A phenylalanine sits in a loop just past the end of a beta strand on dynein light chain, our target, and our starting minibinder brings both a strand and a helix up against it. We will alter this 94-residue binder in rounds, each built on and compared with the best design so far, which we call the parent. Every structure and binding effect here is computed, not measured.

The target sequence is: MCDRKAVIKNADMSEEMQQDSVECATQALEKYNIEKDIAAHIRKEFDKKYNPTWHCIVGRNFGSYVTHETKHFIYFYLGQVAILLFKSG

The starting binder is: QSELEREVVSVDEEGDLVFRLVEEDEGGGEEVLASIVFPLLRKQSRAARRRTARIIARILQGELRKYLRRPKKYRRIIRQLRVAIRILKRIIAQ

In silico complex, binder last:
């Protein structure tokens, strides 16, 4: 049972990728309790589905001043967990 | 300090660099500000790796500027952020 609310703050990727990001993060939060494992899971799934190289930051209060220099990115909350996922290269 | 570096950065089972930045709340608890998994090896081009490190460093520099408004209150997270940014700059230089 998931009671976390997804709020996309900013994104530069297709709606399908955005949906996959939220779904992937939801599954990661159900499986892992440690932020590094959550981040690793999400970026690995995106490397598989959308080709390397993806990077993921997971935390609670890191910045809303995320740069738009990436090719694809999404910055969203799932509950109180902030997630930045972006492709570099 | 090398002991602080070991607390801020580690290598996971896949050889990726993991940064962990922790803010202490006023009650003595800890909250993860950010956990970052950064590919350490040649999983990407040098240019892509430098770009990735610059993006992450800019995010952390933005966080550092926020905490520097109250440096005595946020002393530990400021030190962690400075360590993480220094490591990222070394990666960029390689």
């Amino acid at each position: 049972m998931c009671d976390r609310k997804a709020v996309i703050k900013n994104a530069d990727m297709s709606e399908e990728m955005q949906q996959d990001s939220v779904e992937c993060a939801t599954q990661a939060l159900e499986k892992y309790n440690i932020e590094k494992d959550i981040a690793a899971h999400i970026r690995k799934e995106f490397d598989k589905k959308y080709n390397p190289t993806w990077h993921c930051i997971v935390g609670r209060n890191f910045g809303s001043y995320v740069t738009h220099e990436t090719k694809h990115f999404i910055y969203f909350y799932l509950g109180q967990v902030a997630i930045l996922l972006f492709k570099s290269g | 300090q090398s002991e602080l570096e070991r607390e801020v950065v580690s290598v996971d089972e896949e050889g990726d660099l993991v940064f962990r930045l922790v803010e202490e709340d006023e009650g003595g608890g800890e909250e993860v500000l950010a956990s970052i998994v950064f590919p350490l090896l040649r999983k990407q081009s040098r240019a892509a790796r430098r770009r990735t490190a610059r993006i992450i460093a800019r995010i952390l520099q933005g966080e550092l500027r926020k905490y520097l408004r109250r440096p005595k209150k946020y002393r530990r997270i400021i030190r962690q952020l400075r360590v993480a940014i220094r490591i990222l700059k070394r990666i960029i230089a390689q």

The binder's third strand pairs with the target backbone at V58 and R60. Its second helix lies across target H55, F86 and the loop carrying that phenylalanine, F62.

## Round 1: S35L+I56T

Against the target, the S35L+I56T variant is predicted to perform far worse than the parent. Binder S35, in the pairing strand, rests against target E35 and hydrogen bonds to the backbones of K36 and V58. Leucine keeps none of this, and binder A34 loses target F62. In the helix, threonine gives up I56's faint contact with target I57 and F86. Leucine may be too bulky here, though either replacement could be responsible.

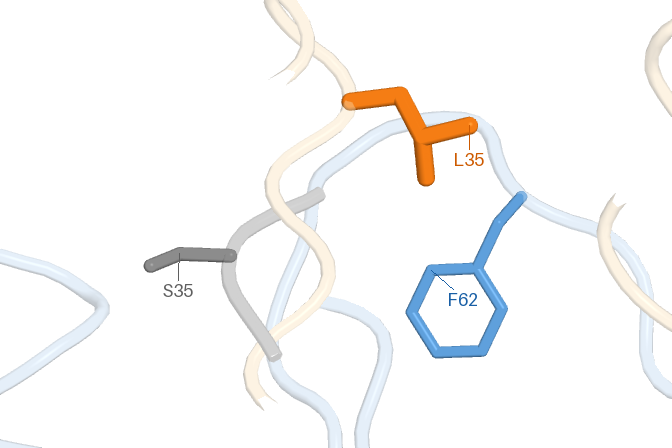
S35L near target F62, with the old binder laid onto the new pose, the old side chain gray, the new one orange and the target blue. Throughout, dashed lines are the polar contacts of just the one model drawn; the text counts only contacts that most of the models share.

## Round 2: E31S+L33A

The binder bearing E31S+L33A outperforms the parent in the prediction. Both positions lie in the pairing strand. Serine gives up a salt bridge to target R60, and alanine drops leucine's contacts with target N61 and F62 while keeping the backbone hydrogen bond to R60. Lost contacts do not explain a gain, but smaller side chains may let the strand settle more comfortably. This variant becomes the parent.

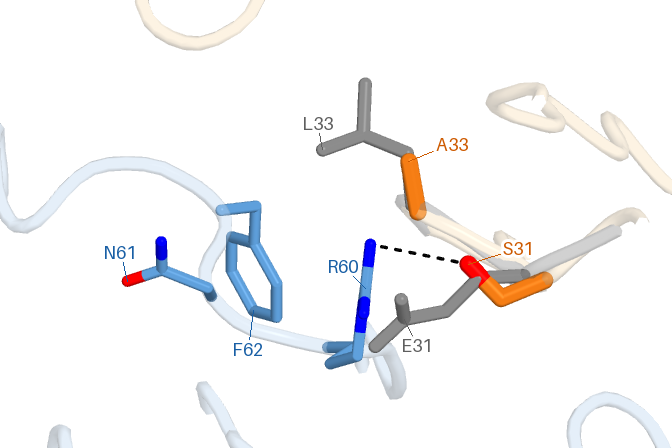
E31S and L33A beside target R60, N61 and F62.

## Round 3: V9A+R76K

Predicted affinity for the V9A+R76K variant goes down. Neither position, in the binder's first strand and third helix, touches the target consistently before or after. The contacts offer no explanation, and the parent stays.

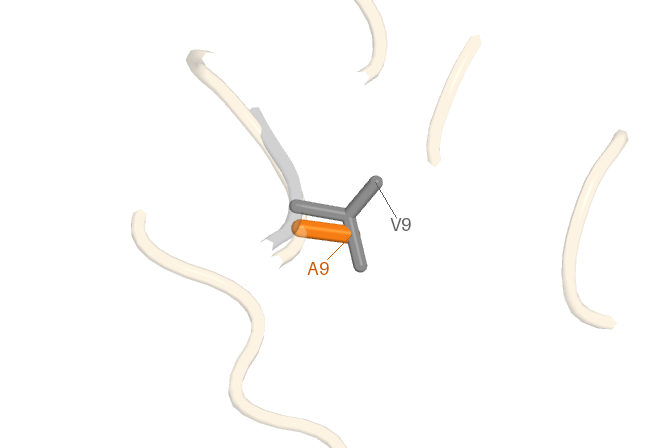
V9A, with no target residue near enough to be drawn.

## Round 4: E14Y+T52S

With E14Y+T52S, binding is expected to stay about level with the parent. Tyrosine trades a binder loop's salt bridge with target K44 for a glancing contact. In the helix, serine preserves threonine's hydrogen bonds to target H55 and S88, suggesting that the hydroxyl is what counts. New contacts from binder V37 and P39 to target A40 and R43 may offset the lost bridge. We keep the parent.

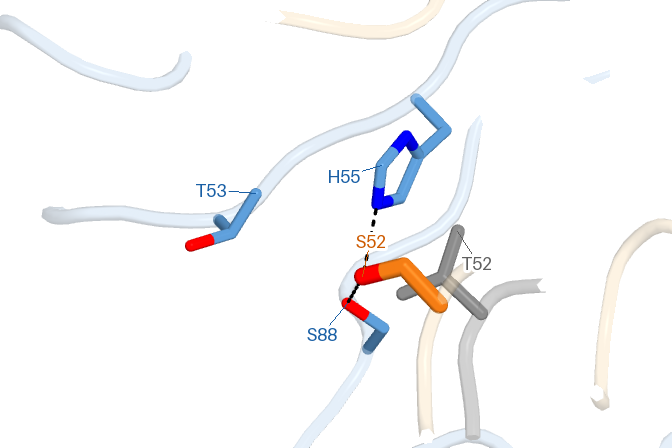
T52S with target T53, H55 and S88.

## Round 5: A34K+K66L

The A34K+K66L variant is modelled to perform far worse than the parent. Binder A34 only brushes target I57, V58 and G59, whereas lysine reaches F62 and the backbone of N61. Leucine at helix position 66 firms up a contact with target G63. Yet binder V32 loses its backbone bond to target R60, and binder I56 leaves target F86. The added contacts may come at the cost of strand pairing, and neither replacement is kept.

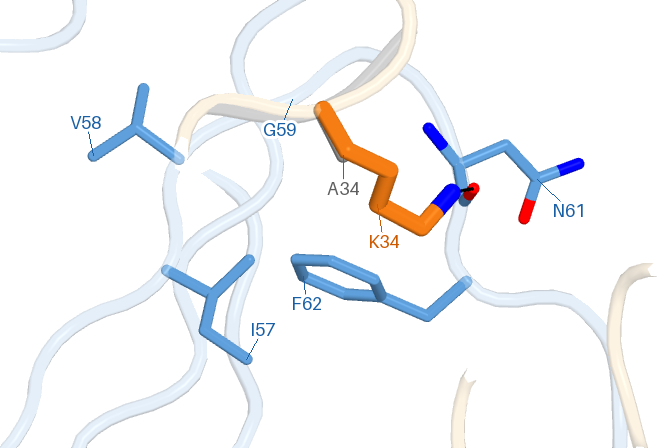
A34K among target I57, V58, G59, N61 and F62.

## Round 6: I55E+E63D

The binder bearing I55E+E63D is predicted to underperform the parent by a wide margin. Binder I55 lies against target E69 and F86, and glutamate scarcely reaches either. Aspartate at 63, further along the helix, retains target F62 and the hydrogen bond to G63's backbone. Putting a negative charge beside an aromatic ring and another acid seems the likelier problem. The parent stays.

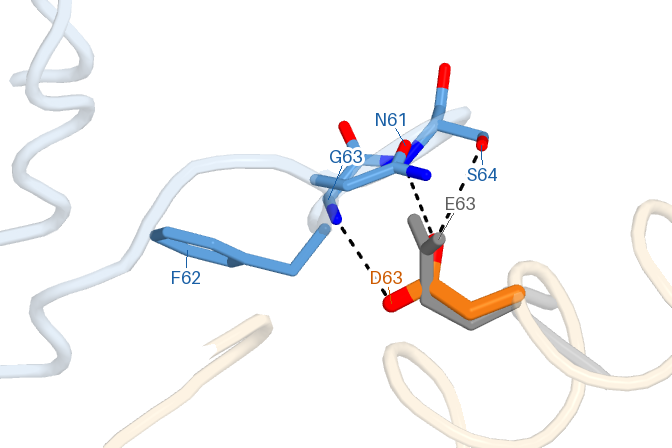
E63D beside target N61, F62, G63 and S64.

## Round 7: Q44E+I55M

Predicted affinity for Q44E+I55M falls. Glutamate in the binder loop keeps glutamine's contact with target T53 and adds a hydrogen bond to it. Methionine holds on to target F86 but shifts from E69 to T70. Perhaps branched isoleucine fits better than a flexible chain, though the contacts do not settle it. Both replacements are dropped.

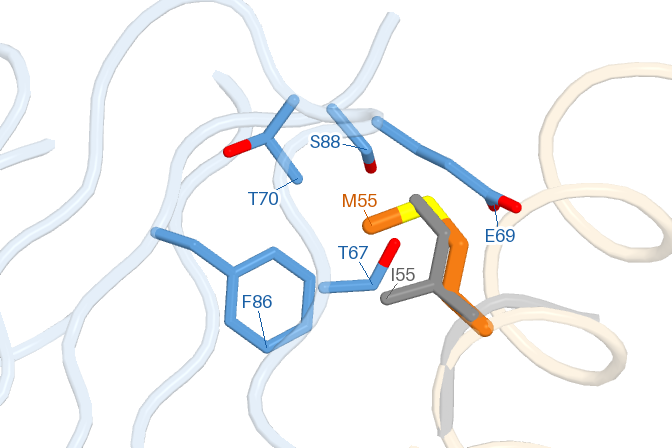
I55M with target T67, E69, T70, F86 and S88.

## Round 8: S35Q+T52H

With S35Q+T52H, binding is expected to decrease sharply. Glutamine keeps serine's hydrogen bonds and also leans on target K36. Histidine keeps the bonds to target H55 and S88 and engages S88 further. But binder I56 loses target F86, so the larger side chains may be propping the surfaces apart. We stay with the parent.

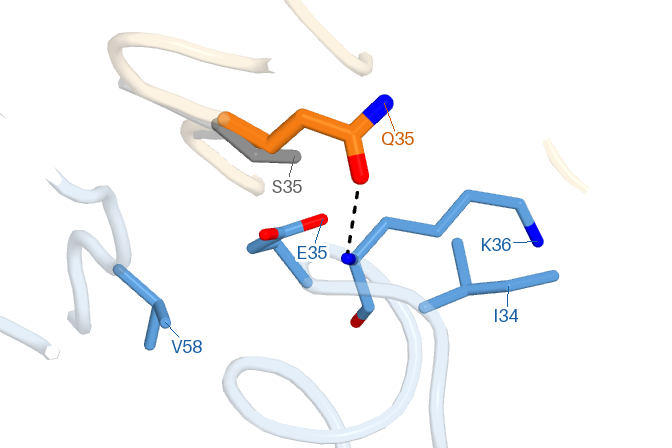
S35Q with target I34, E35, K36 and V58.

## Round 9: S35N+E63Y

The S35N+E63Y variant performs far worse than the parent in the model. Asparagine touches target K36 but loses the hydrogen bond to its backbone, and binder V37 slips off that same lysine. Tyrosine reproduces glutamate's contacts with target F62 and G63. Suspicion again falls on enlarging binder position 35, although tyrosine may contribute. The parent is unchanged.

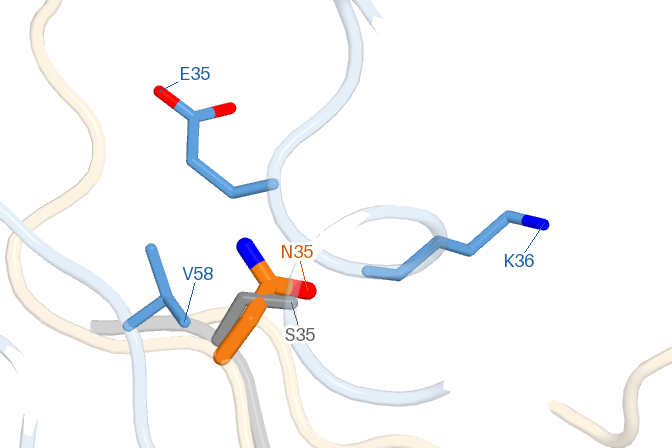
S35N with target E35, K36 and V58.

## Round 10: I36F+K43E

The binder bearing I36F+K43E is predicted to perform much like the parent. Phenylalanine in the pairing strand meets target I57, as isoleucine does. The loop lysine only grazes target T53, while glutamate forms a salt bridge with target R43. Meanwhile, binder S35 and V37 lose contacts with target K36. Gains and losses may cancel, and we keep the parent.

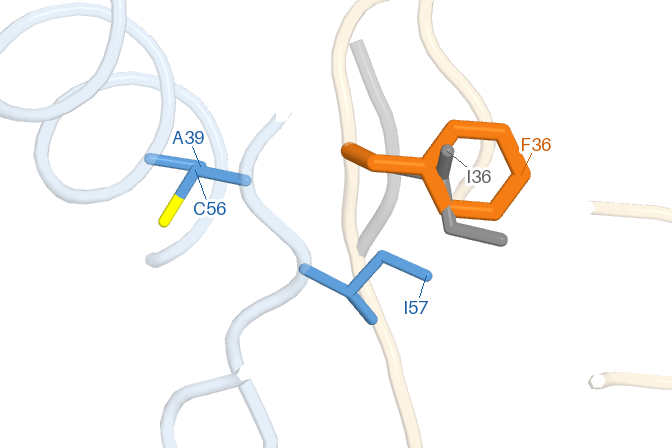
I36F with target A39, C56 and I57.

## Round 11: A57L+E63D

Predicted affinity for A57L+E63D goes up. Binder position 57 has no consistent target contact as either residue. Aspartate keeps target F62 and the G63 backbone bond, and gains a hydrogen bond to Y65. Along the helix, binder R58, I59 and G62 now engage target T67, S64 and Y65, respectively, although binder I56 loses target F86.

The shorter acid may draw the helix toward this loop, with leucine perhaps helping from within the binder. This also strengthens the suspicion that I55E drove the loss in round 6. We adopt this variant as the parent.

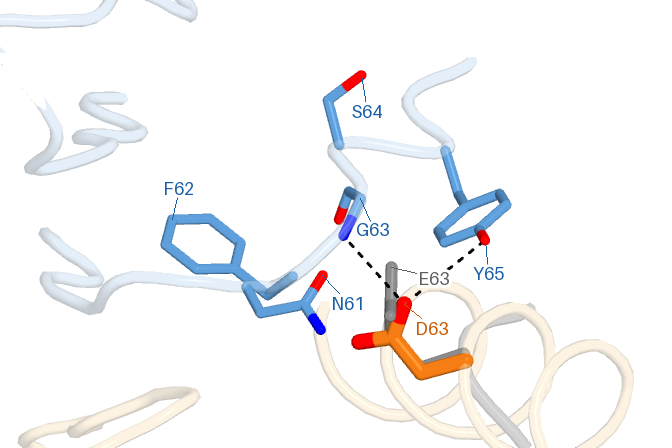
E63D with target N61, F62, G63, S64 and Y65.

## Round 12: E14D+D63E

With E14D+D63E, binding is expected to decrease relative to the new parent. Binder E14 bridges to target R43 and K44, but the shorter aspartate reaches only K44. Glutamate at 63 loses the hydrogen bond to target Y65, and the helix contacts gained through binder R58, I59 and G62 disappear. Either change in reach could matter, and neither is kept.

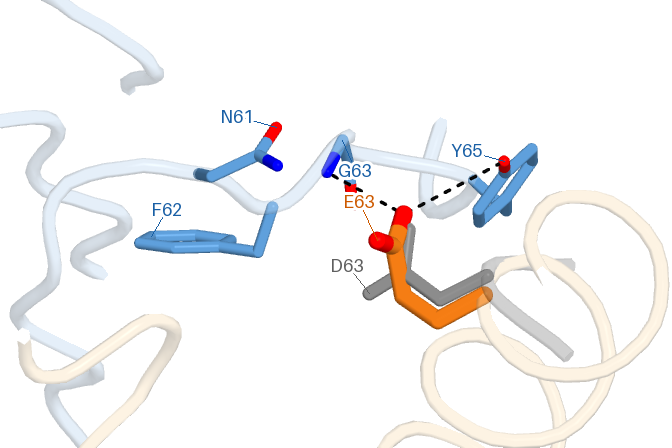
D63E with target N61, F62, G63 and Y65.

## Round 13: D63E+K89R

The D63E+K89R variant is predicted to perform worse than the parent. Binder position 89, in the third helix, makes no lasting target contact as lysine or arginine. Glutamate again lacks the bond to target Y65, and binder I59 leaves target S64, which points toward position 63 as the cause. The parent stands.

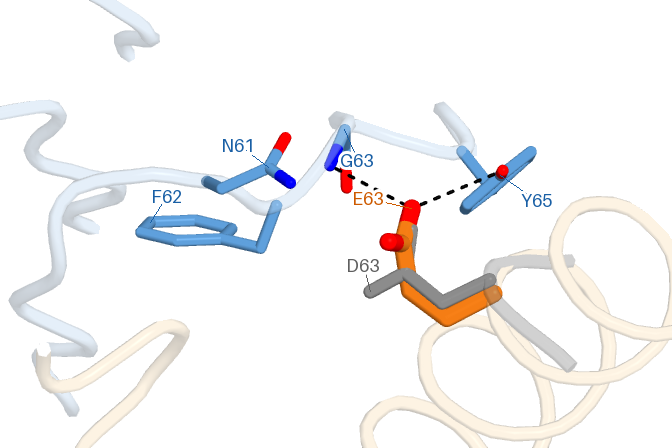
D63E beside target N61, F62, G63 and Y65.

## Round 14: E23Q+A34I

The binder bearing E23Q+A34I falls far below the parent in the prediction. Glutamine in the second strand preserves glutamate's hydrogen bond to target N61, and isoleucine touches target F62, as alanine does. Further away, binder T52, R58 and I59 lose target F86, T67 and S64. Bulk at position 34 may displace the helix, consistent with round 5. We discard both replacements.

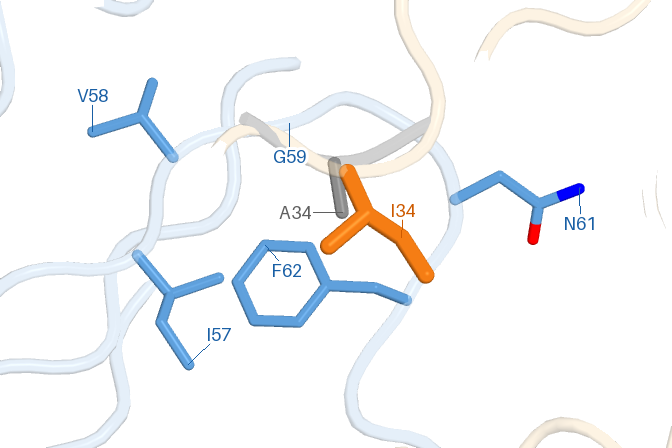
A34I among target I57, V58, G59, N61 and F62.

## Round 15: E13P+D63E

Predicted affinity for E13P+D63E drops. Binder loop position 13 has no regular target contact before or after. Glutamate at 63 touches target Y65 without hydrogen bonding to it, and binder I59 loses both target S64 and Y65. Mere contact appears not to substitute for aspartate's geometry, though proline could also alter its own loop. The parent remains.

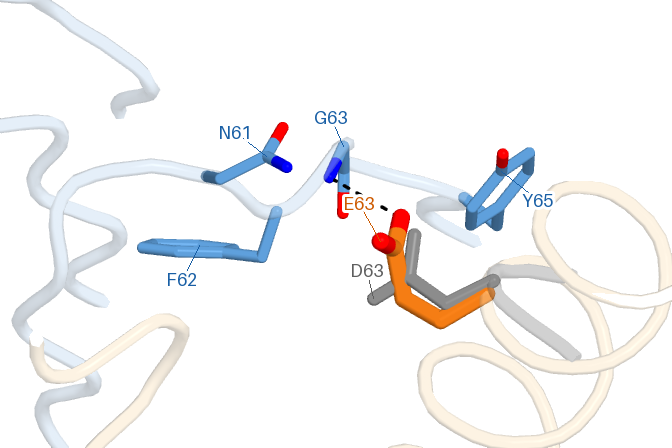
D63E near target N61, F62, G63 and Y65.

## Round 16: A48S+D63E

With A48S+D63E, binding is expected to weaken. Alanine and serine, early in the binder's second helix, both just skim the target's C-terminus. Glutamate once more forfeits the bond to target Y65, while binder I59 and G62 lose their hold on target S64 and Y65. D63E always comes with a partner, but the repetition argues for aspartate, which we keep.

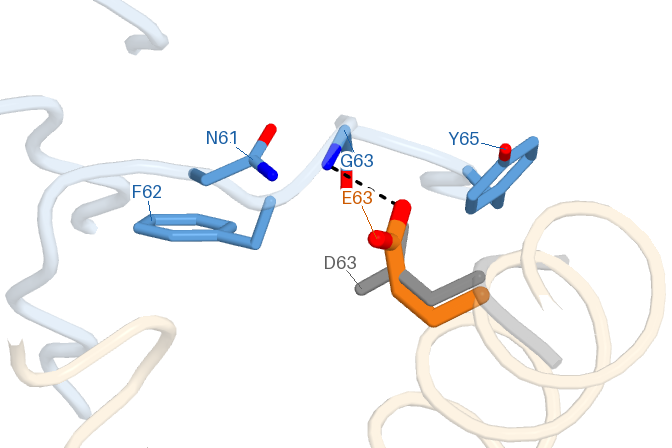
D63E alongside target N61, F62, G63 and Y65.

## Round 17: A33R+S35K

The A33R+S35K variant is predicted to perform far worse than the parent. In the parent, these small residues pair with the target backbone at R60, N61 and V58. The variant cannot be placed reliably, so its contacts are unknown. Long, positive side chains near target K36 and R60 could bring both crowding and repulsion. The parent is retained.

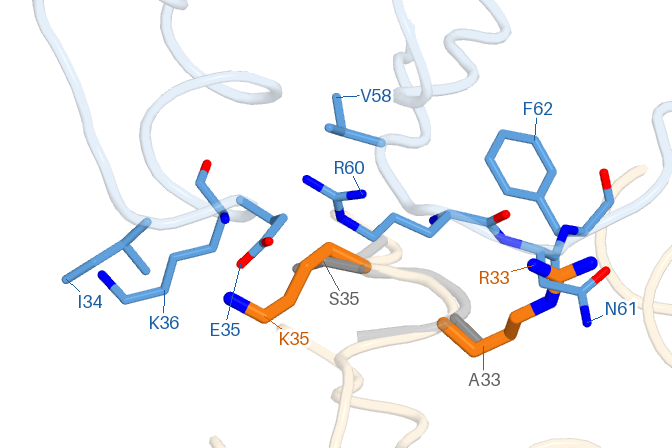
A33R and S35K, laid onto the parent's pose, near target E35, K36, V58, R60, N61 and F62.

## Round 18: P39D+I56M

The binder bearing P39D+I56M underperforms the parent badly in the model. In the parent, binder P39 rests against target H55, and I56 lightly touches target F86. The variant's placement is too uncertain to read contacts from. Losing proline may loosen the loop after the pairing strand, but methionine cannot be ruled out. Neither is carried forward.

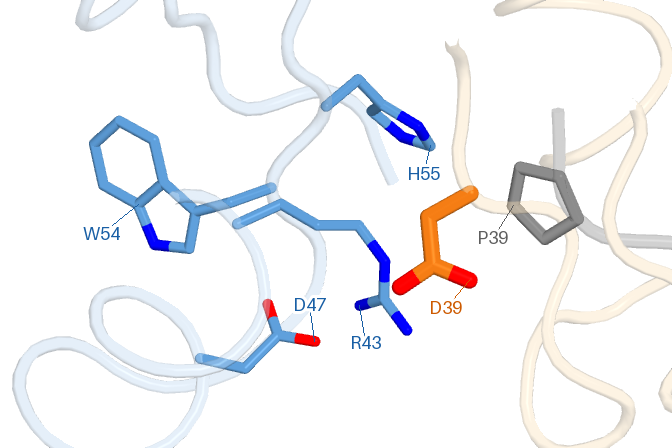
P39D, laid onto the parent's pose, near target R43, D47, W54 and H55.

## What the target wants

The best design overall comes from round 11 and carries E31S+L33A+A57L+E63D. It is predicted to bind far better than the start, with a confidently modelled interface.

Its sequence is: QSELEREVVSVDEEGDLVFRLVEEDEGGGESVAASIVFPLLRKQSRAARRRTARIILRILQGDLRKYLRRPKKYRRIIRQLRVAIRILKRIIAQ

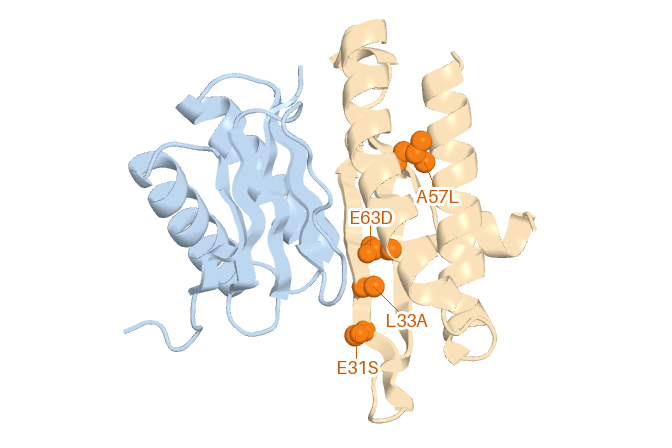
The final complex, with the target pale blue, the binder pale orange and the side chains that differ from the start as orange spheres.

Because replacements come in pairs, our lessons about single positions are inferences. The predictions favor a binder strand that pairs closely with target V58, R60 and N61, using small side chains: alanine at 33 and 34, and serine at 35. Binder position 36 appears to accept either isoleucine or phenylalanine against target I57, and P39 is worth keeping against target H55.

On the binder's helix, they favor a small hydroxyl at 52 for target H55 and S88, isoleucine at 55 for target F86, and aspartate at 63 for the loop from target F62 to Y65. Glutamate at binder position 14 suits target R43 and K44, though its salt bridge may be dispensable.

They argue against bulk at binder positions 34 and 35, an acid at 55, and lengthening the aspartate at 63. Above all, a side chain's new contacts are a poor guide when they come with a loss of strand pairing or of the helix's seating on the target.